The target was the Retrovirus-related Pol polyprotein from transposon TNT 1-94, from Mesangiospermae.

Target sequence: MTTKFEIQKFDRTNSFTLWQVKMRAVLTQQGLQKALLGKEKMPDSLTAEQKEEIDDKALTAIQLCLSDEVLREVLDEKTAAGLWLKLESLYMTKSLTNKLYLKQGLFILRMAEGTSM

Starting antibody Fv, with VH and VL each numbered sequentially: VH: EVQLQESGPSLVKPSQTLSLTCSVTGDLVSLNSWSWIRKFPGNKLEYMGYIMVSGRTFYHPSLKSRISITRDTSKNQYYLQLNSVTTEDTATYYCASNSYDVWGAGTTVTVSS VL: DIVLTQSPATLSVTPGDSVSLSCRASQSIKEHLHWYQQKSHESPRLLIKYAKDRLSGIPSRFSGSGSGTDFTLSINSVETEDFGMYFCQQLETLPTTFGGGTKLEIK

Computed backbone of the complex, before any changes:
């Protein structure tokens, strides 16, 4: 690995879950992973400015690993933890729930066609 | 060795904009966070704000409506702009590193008609 | 904003005396307090970071102690070059704030 800090940007065409694992690894290599938990959960040994700097570095690292299209949807997020949770809200919870919902929807559609038509 | 040097006018008229420059040597402006602090007559120190590595800023709430901190990475400088000054802005202005272990020499600005 | 109250406002001493300077915070700042010395016509000089950690090059006669709300800077056997202003700074919350200072002067 010639660079441990470079990953493919998330662009909705690749796996969000795999991207998220790699993104967390990049943040961990840079000592920034605690920003994902929020500033209030960072160690008490850090000053307010140190917490802000860690959060800022994590936020910008995540942003650089998003396509322009994805970044535009989350550009208003002002903390690394907020950005991380927003991305999860948009892209994570849909994979399993959507599969179950789509299967239930197709089944309901078949039942409606059989009974009314 | 990191060194900071403030520059700008020593006299500014009320209602005008105060503009100061901090020149940085021995470090890259783009790779650290940098602060502005001022000291009023009577020895009161006030933190004004700072600029982060990303270019994002934090400003003291009492100054937020009239302060701007910016940088120029090609000149290795960062800047303070304070709008609509009054005589109460008369102070010695310092730039400082994010660890506060390095300060500029300070520049005294008088706001007077 | 967290208020730092430094006392006394002025300390008049003879070289060789030992002194203690107080900084009291309006709420807990843990150990996130810095101490500075500022002599006439100079910029502040960071002496102690994180309440007790003396910077490299600062004489061992300077020491810091305390946590929470009550902090002390001690100078054991004051020297003539020690006269000037001393400030504390809290770094627990933004905006970071400074105390009003203690003037250490020759008696």
């Amino acid at each position: 690995m010639t660079t441990k800090f470079e990953i493919q940007k998330f662009d909705r065409t690749n796996s969000f879950t795999l991207w998220q694992v790699k993104m967390r690894a990049v943040l961990t290599q840079q000592g920034l992973q605690k920003a994902l938990l929020g500033k209030e959960k960072m160690p008490d040994s850090l000053t307010a400015e140190q917490k802000e700097e860690i959060d800022d570095k994590a936020l910008t690292a995540i942003q650089l690993c998003l396509s322009d299209e994805v970044l535009r949807e989350v550009l208003d997020e002002k903390t690394a933890a907020g950005l991380w949770l927003k991305l999860e809200s948009l892209y994570m919870t849909k994979s399993l729930t959507n599969k179950l919902y789509l299967k239930q929807g197709l089944f309901i559609l078949r039942m409606a066609e059989g009974t009314s038509m | 060795e990191v060194q900071l040097q403030e520059s700008g006018p020593s006299l500014v008229k009320p209602s005008q904009t105060l503009s100061l420059t901090c020149s940085v040597t021995g470090d890259l402006v783009s790779l650290n966070s940098w602060s502005w602090i001022r000291k009023f007559p009577g020895n009161k120190l006030e933190y004004m704000g700072y600029i982060m590595v990303s270019g994002r800023t934090f400003y003291h709430p009492s100054l937020k409506s009239r302060i701007s901190i910016t940088r120029d990475t090609s000149k290795n400088q960062y800047y303070l702009q304070l709008n609509s000054v009054t005589t109460e802005d008369t102070a010695t202005y310092y730039c400082a590193s994010n660890s506060y272990d390095v300060w500029g020499a300070g520049t005294t600005v008088t706001v007077s008609s | 904003d967290i208020v730092l109250t430094q006392s006394p406002a002025t300390l008049s001493v003879t070289p060789g005396d030992s002194v203690s300077l107080s900084c009291r915070a309006s709420q807990s700042i843990k150990e996130h307090l810095h101490w500075y010395q500022q002599k006439s016509h100079e910029s502040p000089r960071l002496l102690i970071k994180y309440a007790k950690d003396r910077l490299s090059g600062i004489p061992s006669r300077f020491s810091g102690s305390g946590s929470g709300t009550d902090f002390t800077l001690s100078i054991n056997s004051v020297e003539t070059e020690d006269f000037g202003m001393y400030f504390c700074q809290q770094l627990e919350t933004l905006p970071t704030t400074f105390g009003g200072g203690t003037k250490l002067e020759i008696k």

All structures were predicted, and every binding outcome was computed from their interfaces rather than measured.

## Round 1: VH M52V

VH Met52, in CDR-H2, rested against target Asp56 and was shortened to valine. Relative to the baseline, at this point the starting design, M52V was predicted to bind worse and was dropped. The variant had no reliable pose, so the cause was unclear, though a β-branched side chain may have fitted this position poorly.

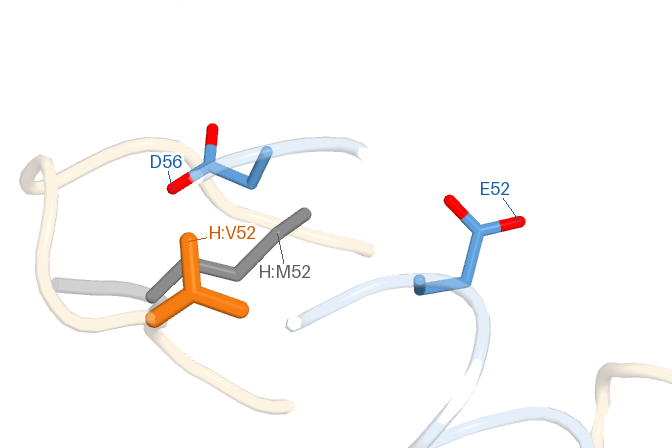
VH M52V near target Glu52 and Asp56, with the old side chain gray, the new one orange and target residues blue. Dashes in these pictures mark polar contacts in a single prediction; only those that persist from model to model count as bonds in the text.

## Round 2: VH Y100F

VH Tyr100, in CDR-H3, lay against target Glu49 and hydrogen-bonded to it. Following Y100F, the target was expected to be bound worse than by the baseline, and tyrosine stayed. The complex could not be modelled with confidence. Phenylalanine lacks only the hydroxyl, which suggested that the hydrogen bond mattered.

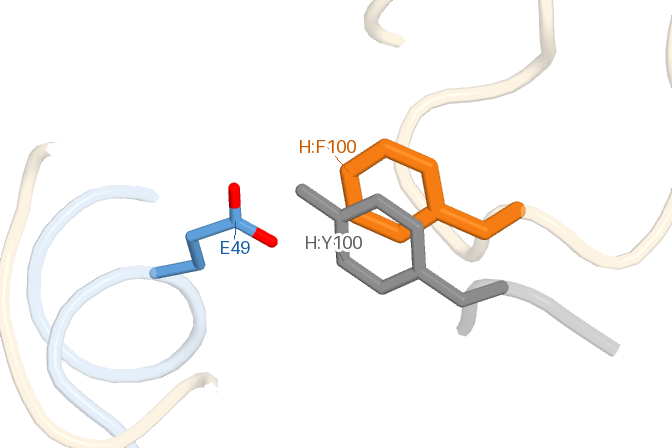
VH Y100F beside target Glu49.

## Round 3: VH V53G + VH Y100W

VH Val53, in CDR-H2, only grazed target Glu53 and Asp56, while VH Tyr100 held target Glu49. Predicted affinity for the V53G + Y100W variant went down, and neither substitution was kept. No dependable pose emerged. The bulky indole may have missed the bond to Glu49, or glycine may have loosened its loop.

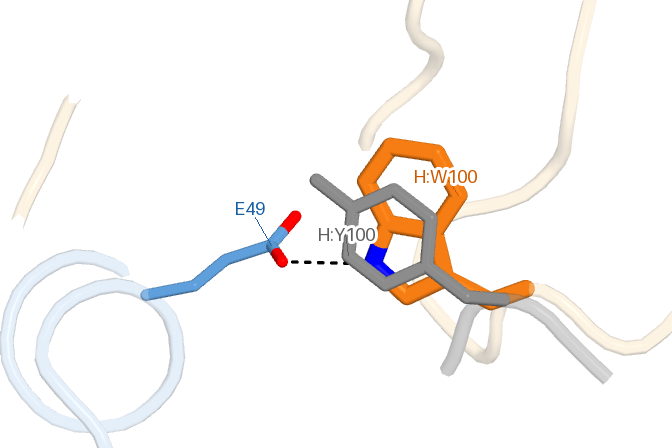
VH Y100W beside target Glu49.

## Round 4: VL H32Y

VL His32, in CDR-L1, hydrogen-bonded to the backbone of target Asp44 and Ser45 and leaned on Thr47. Against the baseline, H32Y was computed to bind worse and was discarded. Its placement on the target was uncertain, but the longer ring was plausibly too large to sit so near this target loop.

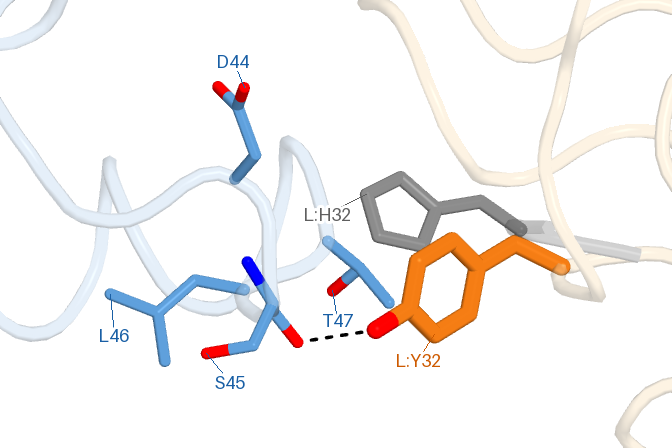
VL H32Y beside target Asp44, Ser45, Leu46 and Thr47.

## Round 5: VL L91R

VL Leu91, in CDR-L3, contacted target Thr47 and shared a backbone-to-backbone hydrogen bond with target Ala48. Following L91R, the target was predicted to be bound about as well as before, so leucine remained. Arginine preserved both contacts and added a salt bridge to target Glu49, but framework VH Tyr47 lost its hydrogen bond to that glutamate. One polar partner had apparently displaced another without net gain.

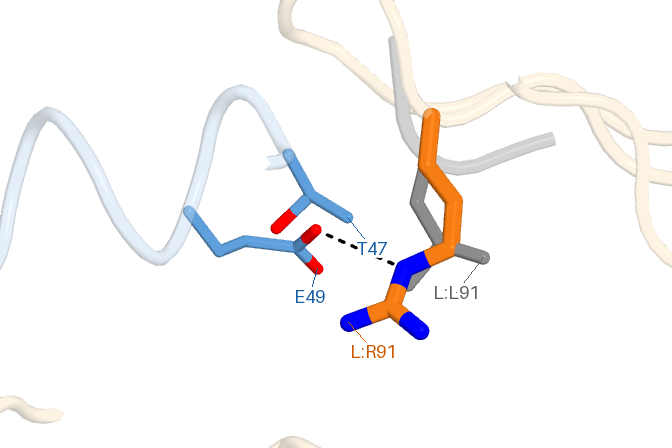
VL L91R with target Thr47 and Glu49.

## Round 6: VH F58Y

VH Phe58, in CDR-H2, had no consistent contact with the target. Predicted affinity for the F58Y variant stayed about the same, and the baseline was unchanged. Tyrosine found no lasting partner either, so its hydroxyl probably added nothing to the interface.

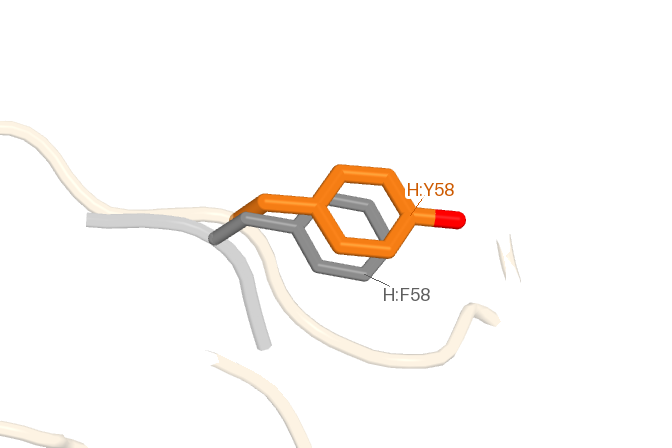
VH F58Y, with no target residue near enough to draw.

## Round 7: VH S54N + VH R56G + VL L91N

In CDR-H2, VH Ser54 hydrogen-bonded to target Asp56 through both backbone and side chain, and VH Arg56 formed a salt bridge with it. VL Leu91 met target Thr47 and Ala48. Relative to the baseline, S54N + R56G + L91N was predicted to bind worse and was set aside. No trustworthy pose was found. Removing the salt bridge was a plausible cost, but any of the substitutions could have contributed.

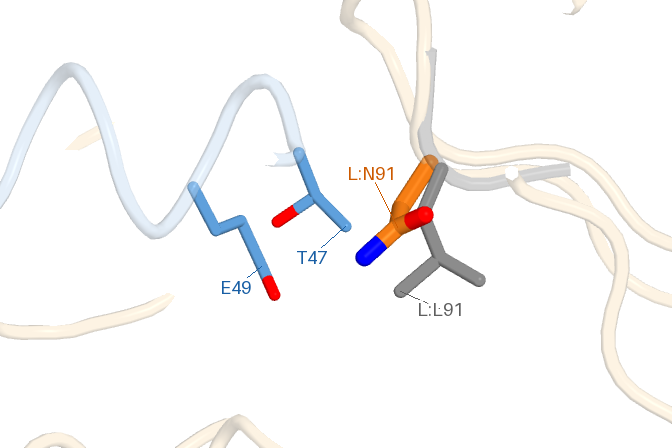
VL L91N laid onto the earlier design's pose, near target Thr47 and Glu49.

## Round 8: VL L91I + VL L94G

Both CDR-L3 leucines were replaced: VL Leu91, next to target Thr47 and Ala48, and VL Leu94, which lay along target Glu49 and Glu52. Following L91I + L94G, the target was expected to be bound less well, and both leucines stayed. The binding geometry was unresolved. Glycine may have left the helix uncovered, and isoleucine's branching may have disturbed the backbone bond to Ala48.

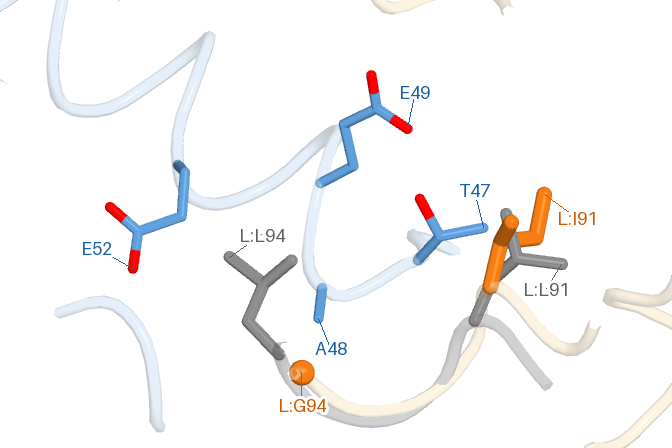
VL L91I + VL L94G with target Thr47, Ala48, Glu49 and Glu52.

## Round 9: VL L91N

This time VL Leu91, the partner of target Thr47 and Ala48, was changed to asparagine alone. Predicted affinity for the variant fell, and it was not adopted. Again no firm pose emerged. Since arginine had been tolerated, the position seemed to need enough aliphatic length to cover Thr47, which short, polar asparagine lacks.

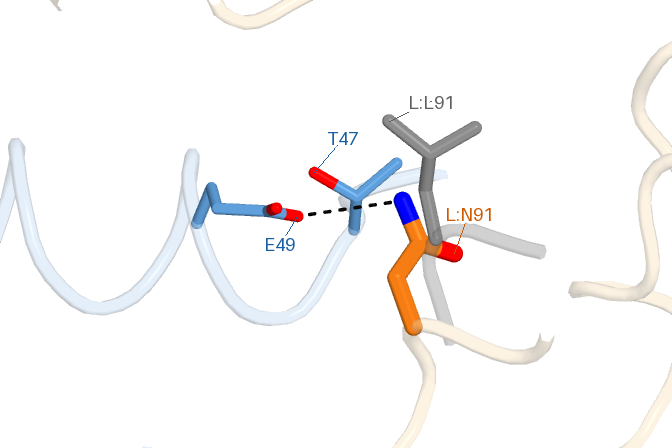
VL L91N near target Thr47 and Glu49.

## Round 10: VL H32L + VL E92T

VL His32 bonded to the target backbone at Asp44 and Ser45 and touched Thr47, while VL Glu92, in CDR-L3, only brushed target Ala48. Relative to the baseline, H32L + E92T was predicted to bind far better, and it became the new baseline.

Leu32 gave up the hydrogen bonds and packed against target Ser45 and Thr47, while Thr92 remained marginal. A nonpolar fit may have suited this loop better than bonds that compete with water. Removing a negative charge near an acidic target could also have helped, and the two effects were not separated.

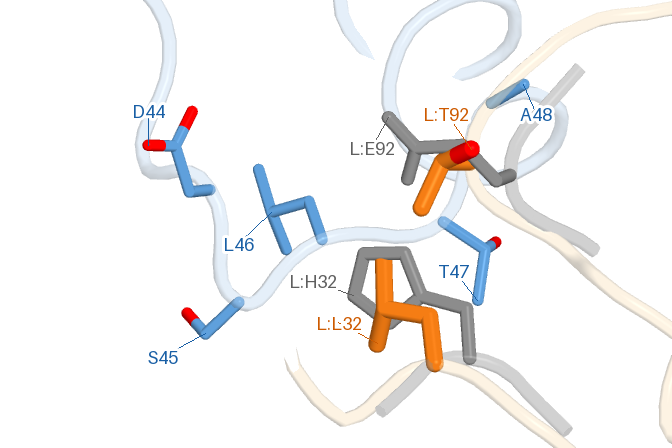
VL H32L + VL E92T along target residues Asp44 to Ala48.

## Round 11: VH R56K + VH Y100M + VL L32I

VH Arg56 paired with target Asp56, VH Tyr100 bonded to target Glu49, and VL Leu32 covered target Ser45 and Thr47. Following R56K + Y100M + L32I, the target was expected to be bound worse than by the baseline, which was retained.

Lys56 exchanged the salt bridge for a hydrogen bond to the backbone of target Lys78, and Met100 scarcely reached Glu49. Ile32 kept the leucine's contacts, so the VH substitutions were the likelier cause.

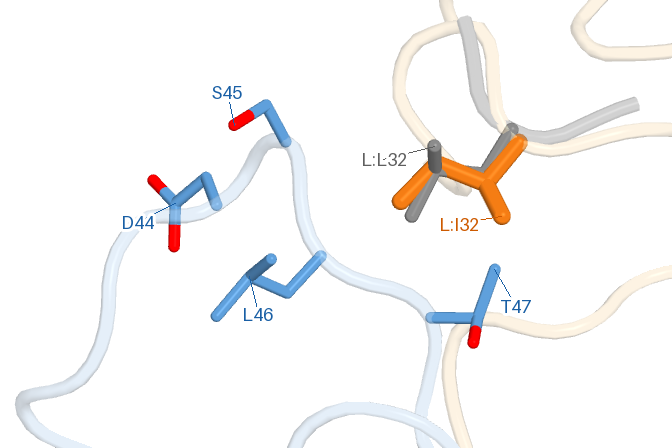
VL L32I beside target Asp44, Ser45, Leu46 and Thr47.

## Round 12: VH S54R + VL T92D + VL T96I

VH Ser54 hydrogen-bonded to target Asp56. In CDR-L3, VL Thr92 skimmed target Ala48 and VL Thr96 had no stable contact. Predicted affinity for the S54R + T92D + T96I variant went up, and all three were carried forward.

Arg54 lay against target Lys57 despite their like charges, Ile96 packed against target Glu49, and Asp92 stayed peripheral. The VH Val53 backbone gained a hydrogen bond to target Glu53, and VL Leu32 reached target Leu46. Meanwhile VL Leu94 left Glu49, and VL Lys30 came near the similarly charged target Lys51. The added contacts probably outweighed the repulsion, though no single substitution could be credited.

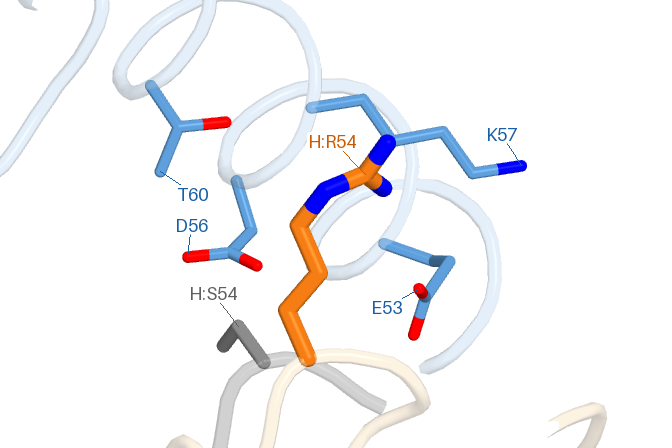
VH S54R with target Glu53, Asp56, Lys57 and Thr60.

## Round 13: VH M52G

VH Met52 by now rested on target Glu52 and Asp56. Compared with the baseline, M52G was computed to bind better and was kept.

Gly52 hardly touched target Glu53, but VH Tyr50 gained a hydrogen bond to that residue and packing against Glu52. VH Tyr47 settled onto target Glu49, while VH Val53 lost its packing against Glu53. Removing the side chain seemingly let neighbours approach the helix. Valine, tried in the starting background, may have lost methionine's contact without freeing enough room.

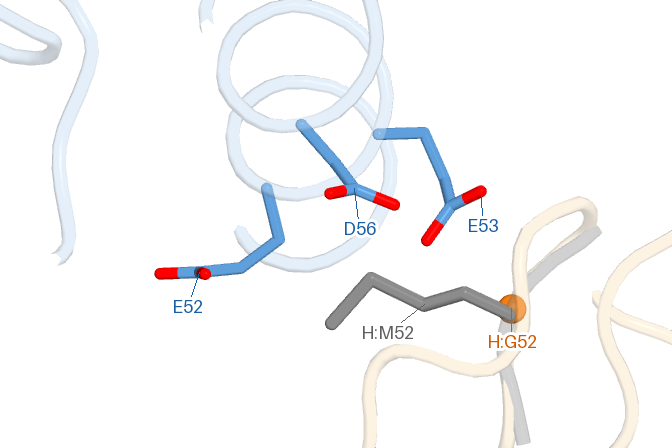
VH M52G near target Glu52, Glu53 and Asp56.

## Round 14: VH Y50W + VH R54Y + VH R56K

In this baseline, VH Tyr50 in CDR-H2 lay on target Glu49 and Glu52 and hydrogen-bonded to Glu53. VH Arg54 formed salt bridges with target Glu53 and Asp56 and extended over Lys57 and Thr60. VH Arg56 bridged to target Glu52, Asp55 and Asp56 and bonded to the backbone of Glu52 and Lys78. Following Y50W + R54Y + R56K, the target was predicted to be bound worse, and the baseline stood.

Trp50 and Tyr54 still packed on the helix but made no polar bonds, and Lys56 retained a salt bridge only to Glu52. The thinner polar network over this acidic surface was the likely cost.

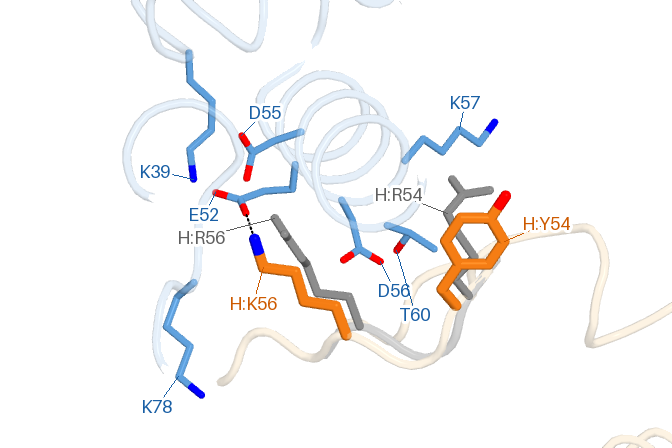
VH R56K + VH R54Y among target Glu52, Asp55, Asp56, Lys57 and Thr60.

## Round 15: VH R56S + VL L94V + VL I96T

VH Arg56 engaged target Glu52, Asp55 and Asp56, VL Leu94 touched target Ala48 and Glu52, and VL Ile96 sat against target Glu49. Predicted affinity for the R56S + L94V + I96T variant dropped sharply, and it was rejected. No convincing pose remained. Shortening all three side chains probably removed salt bridges and nonpolar packing together.

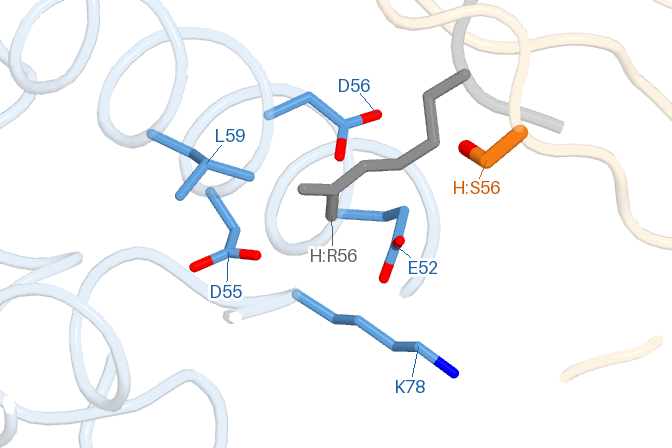
VH R56S with target Glu52, Asp55, Asp56, Leu59 and Lys78.

## Round 16: VH Y50R + VL L32V

VH Tyr50 spanned target Glu49, Glu52 and Glu53, and VL Leu32 covered target Leu46 and Thr47. Relative to the baseline, Y50R + L32V was predicted to bind far worse and was not kept.

Arg50 formed salt bridges with Glu49 and Glu53, VH Val53 regained packing on Glu53, and VL Tyr50 bonded to target Gln50. However, VH Arg54 lost its bridge to target Asp56 and its bond to the Glu53 backbone, and Val32 no longer reached Leu46. The extra arginine may have unsettled its neighbour, but the contacts did not fully explain so large a fall.

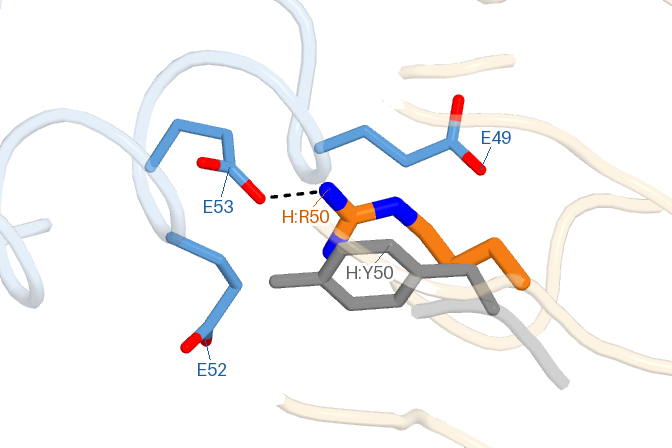
VH Y50R with target Glu49, Glu52 and Glu53.

## Final design and what the predictions favored

The best design came from round 13 and was predicted to bind far better than the start. It carried VH M52G + VH S54R + VL H32L + VL E92D + VL T96I.

Final sequence: VH: EVQLQESGPSLVKPSQTLSLTCSVTGDLVSLNSWSWIRKFPGNKLEYMGYIGVRGRTFYHPSLKSRISITRDTSKNQYYLQLNSVTTEDTATYYCASNSYDVWGAGTTVTVSS VL: DIVLTQSPATLSVTPGDSVSLSCRASQSIKELLHWYQQKSHESPRLLIKYAKDRLSGIPSRFSGSGSGTDFTLSINSVETEDFGMYFCQQLDTLPITFGGGTKLEIK

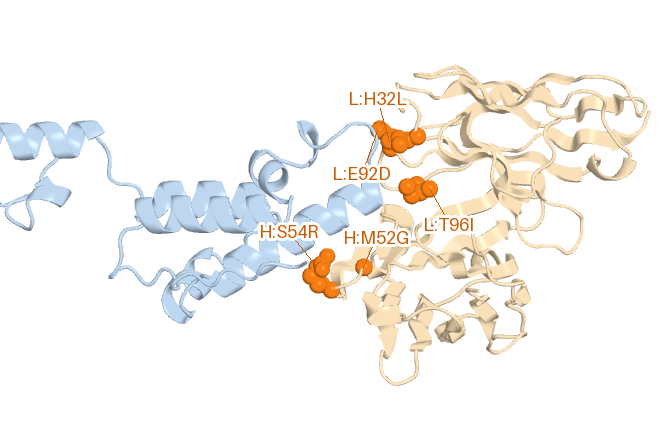
The whole final complex, with the target pale blue, the binder pale orange and side chains that differ from the start as orange spheres.

On the target's acidic helix, the predictions favored arginines at VH 54 and 56, reaching Glu52, Glu53, Asp55 and Asp56, with tyrosine at VH 50 and glycine at VH 52. Target Glu49 was held by hydrogen bonds from the hydroxyl-bearing VH Ser35, Tyr47 and Tyr100, with VL Ile96 alongside. Around target Leu46 to Ala48, the favored design used nonpolar packing from leucines at VL 32, 91 and 94, supported by VL Tyr50.

The predictions disfavored removing the VH Tyr100 hydroxyl, or placing valine at VH 52, tyrosine at VL 32 or asparagine at VL 91. Every variant that replaced VH Arg56 or shortened VL Leu94 also fared worse, though each carried other substitutions. Extra salt bridges brought no predicted gain in variants that lost existing polar contacts along the way.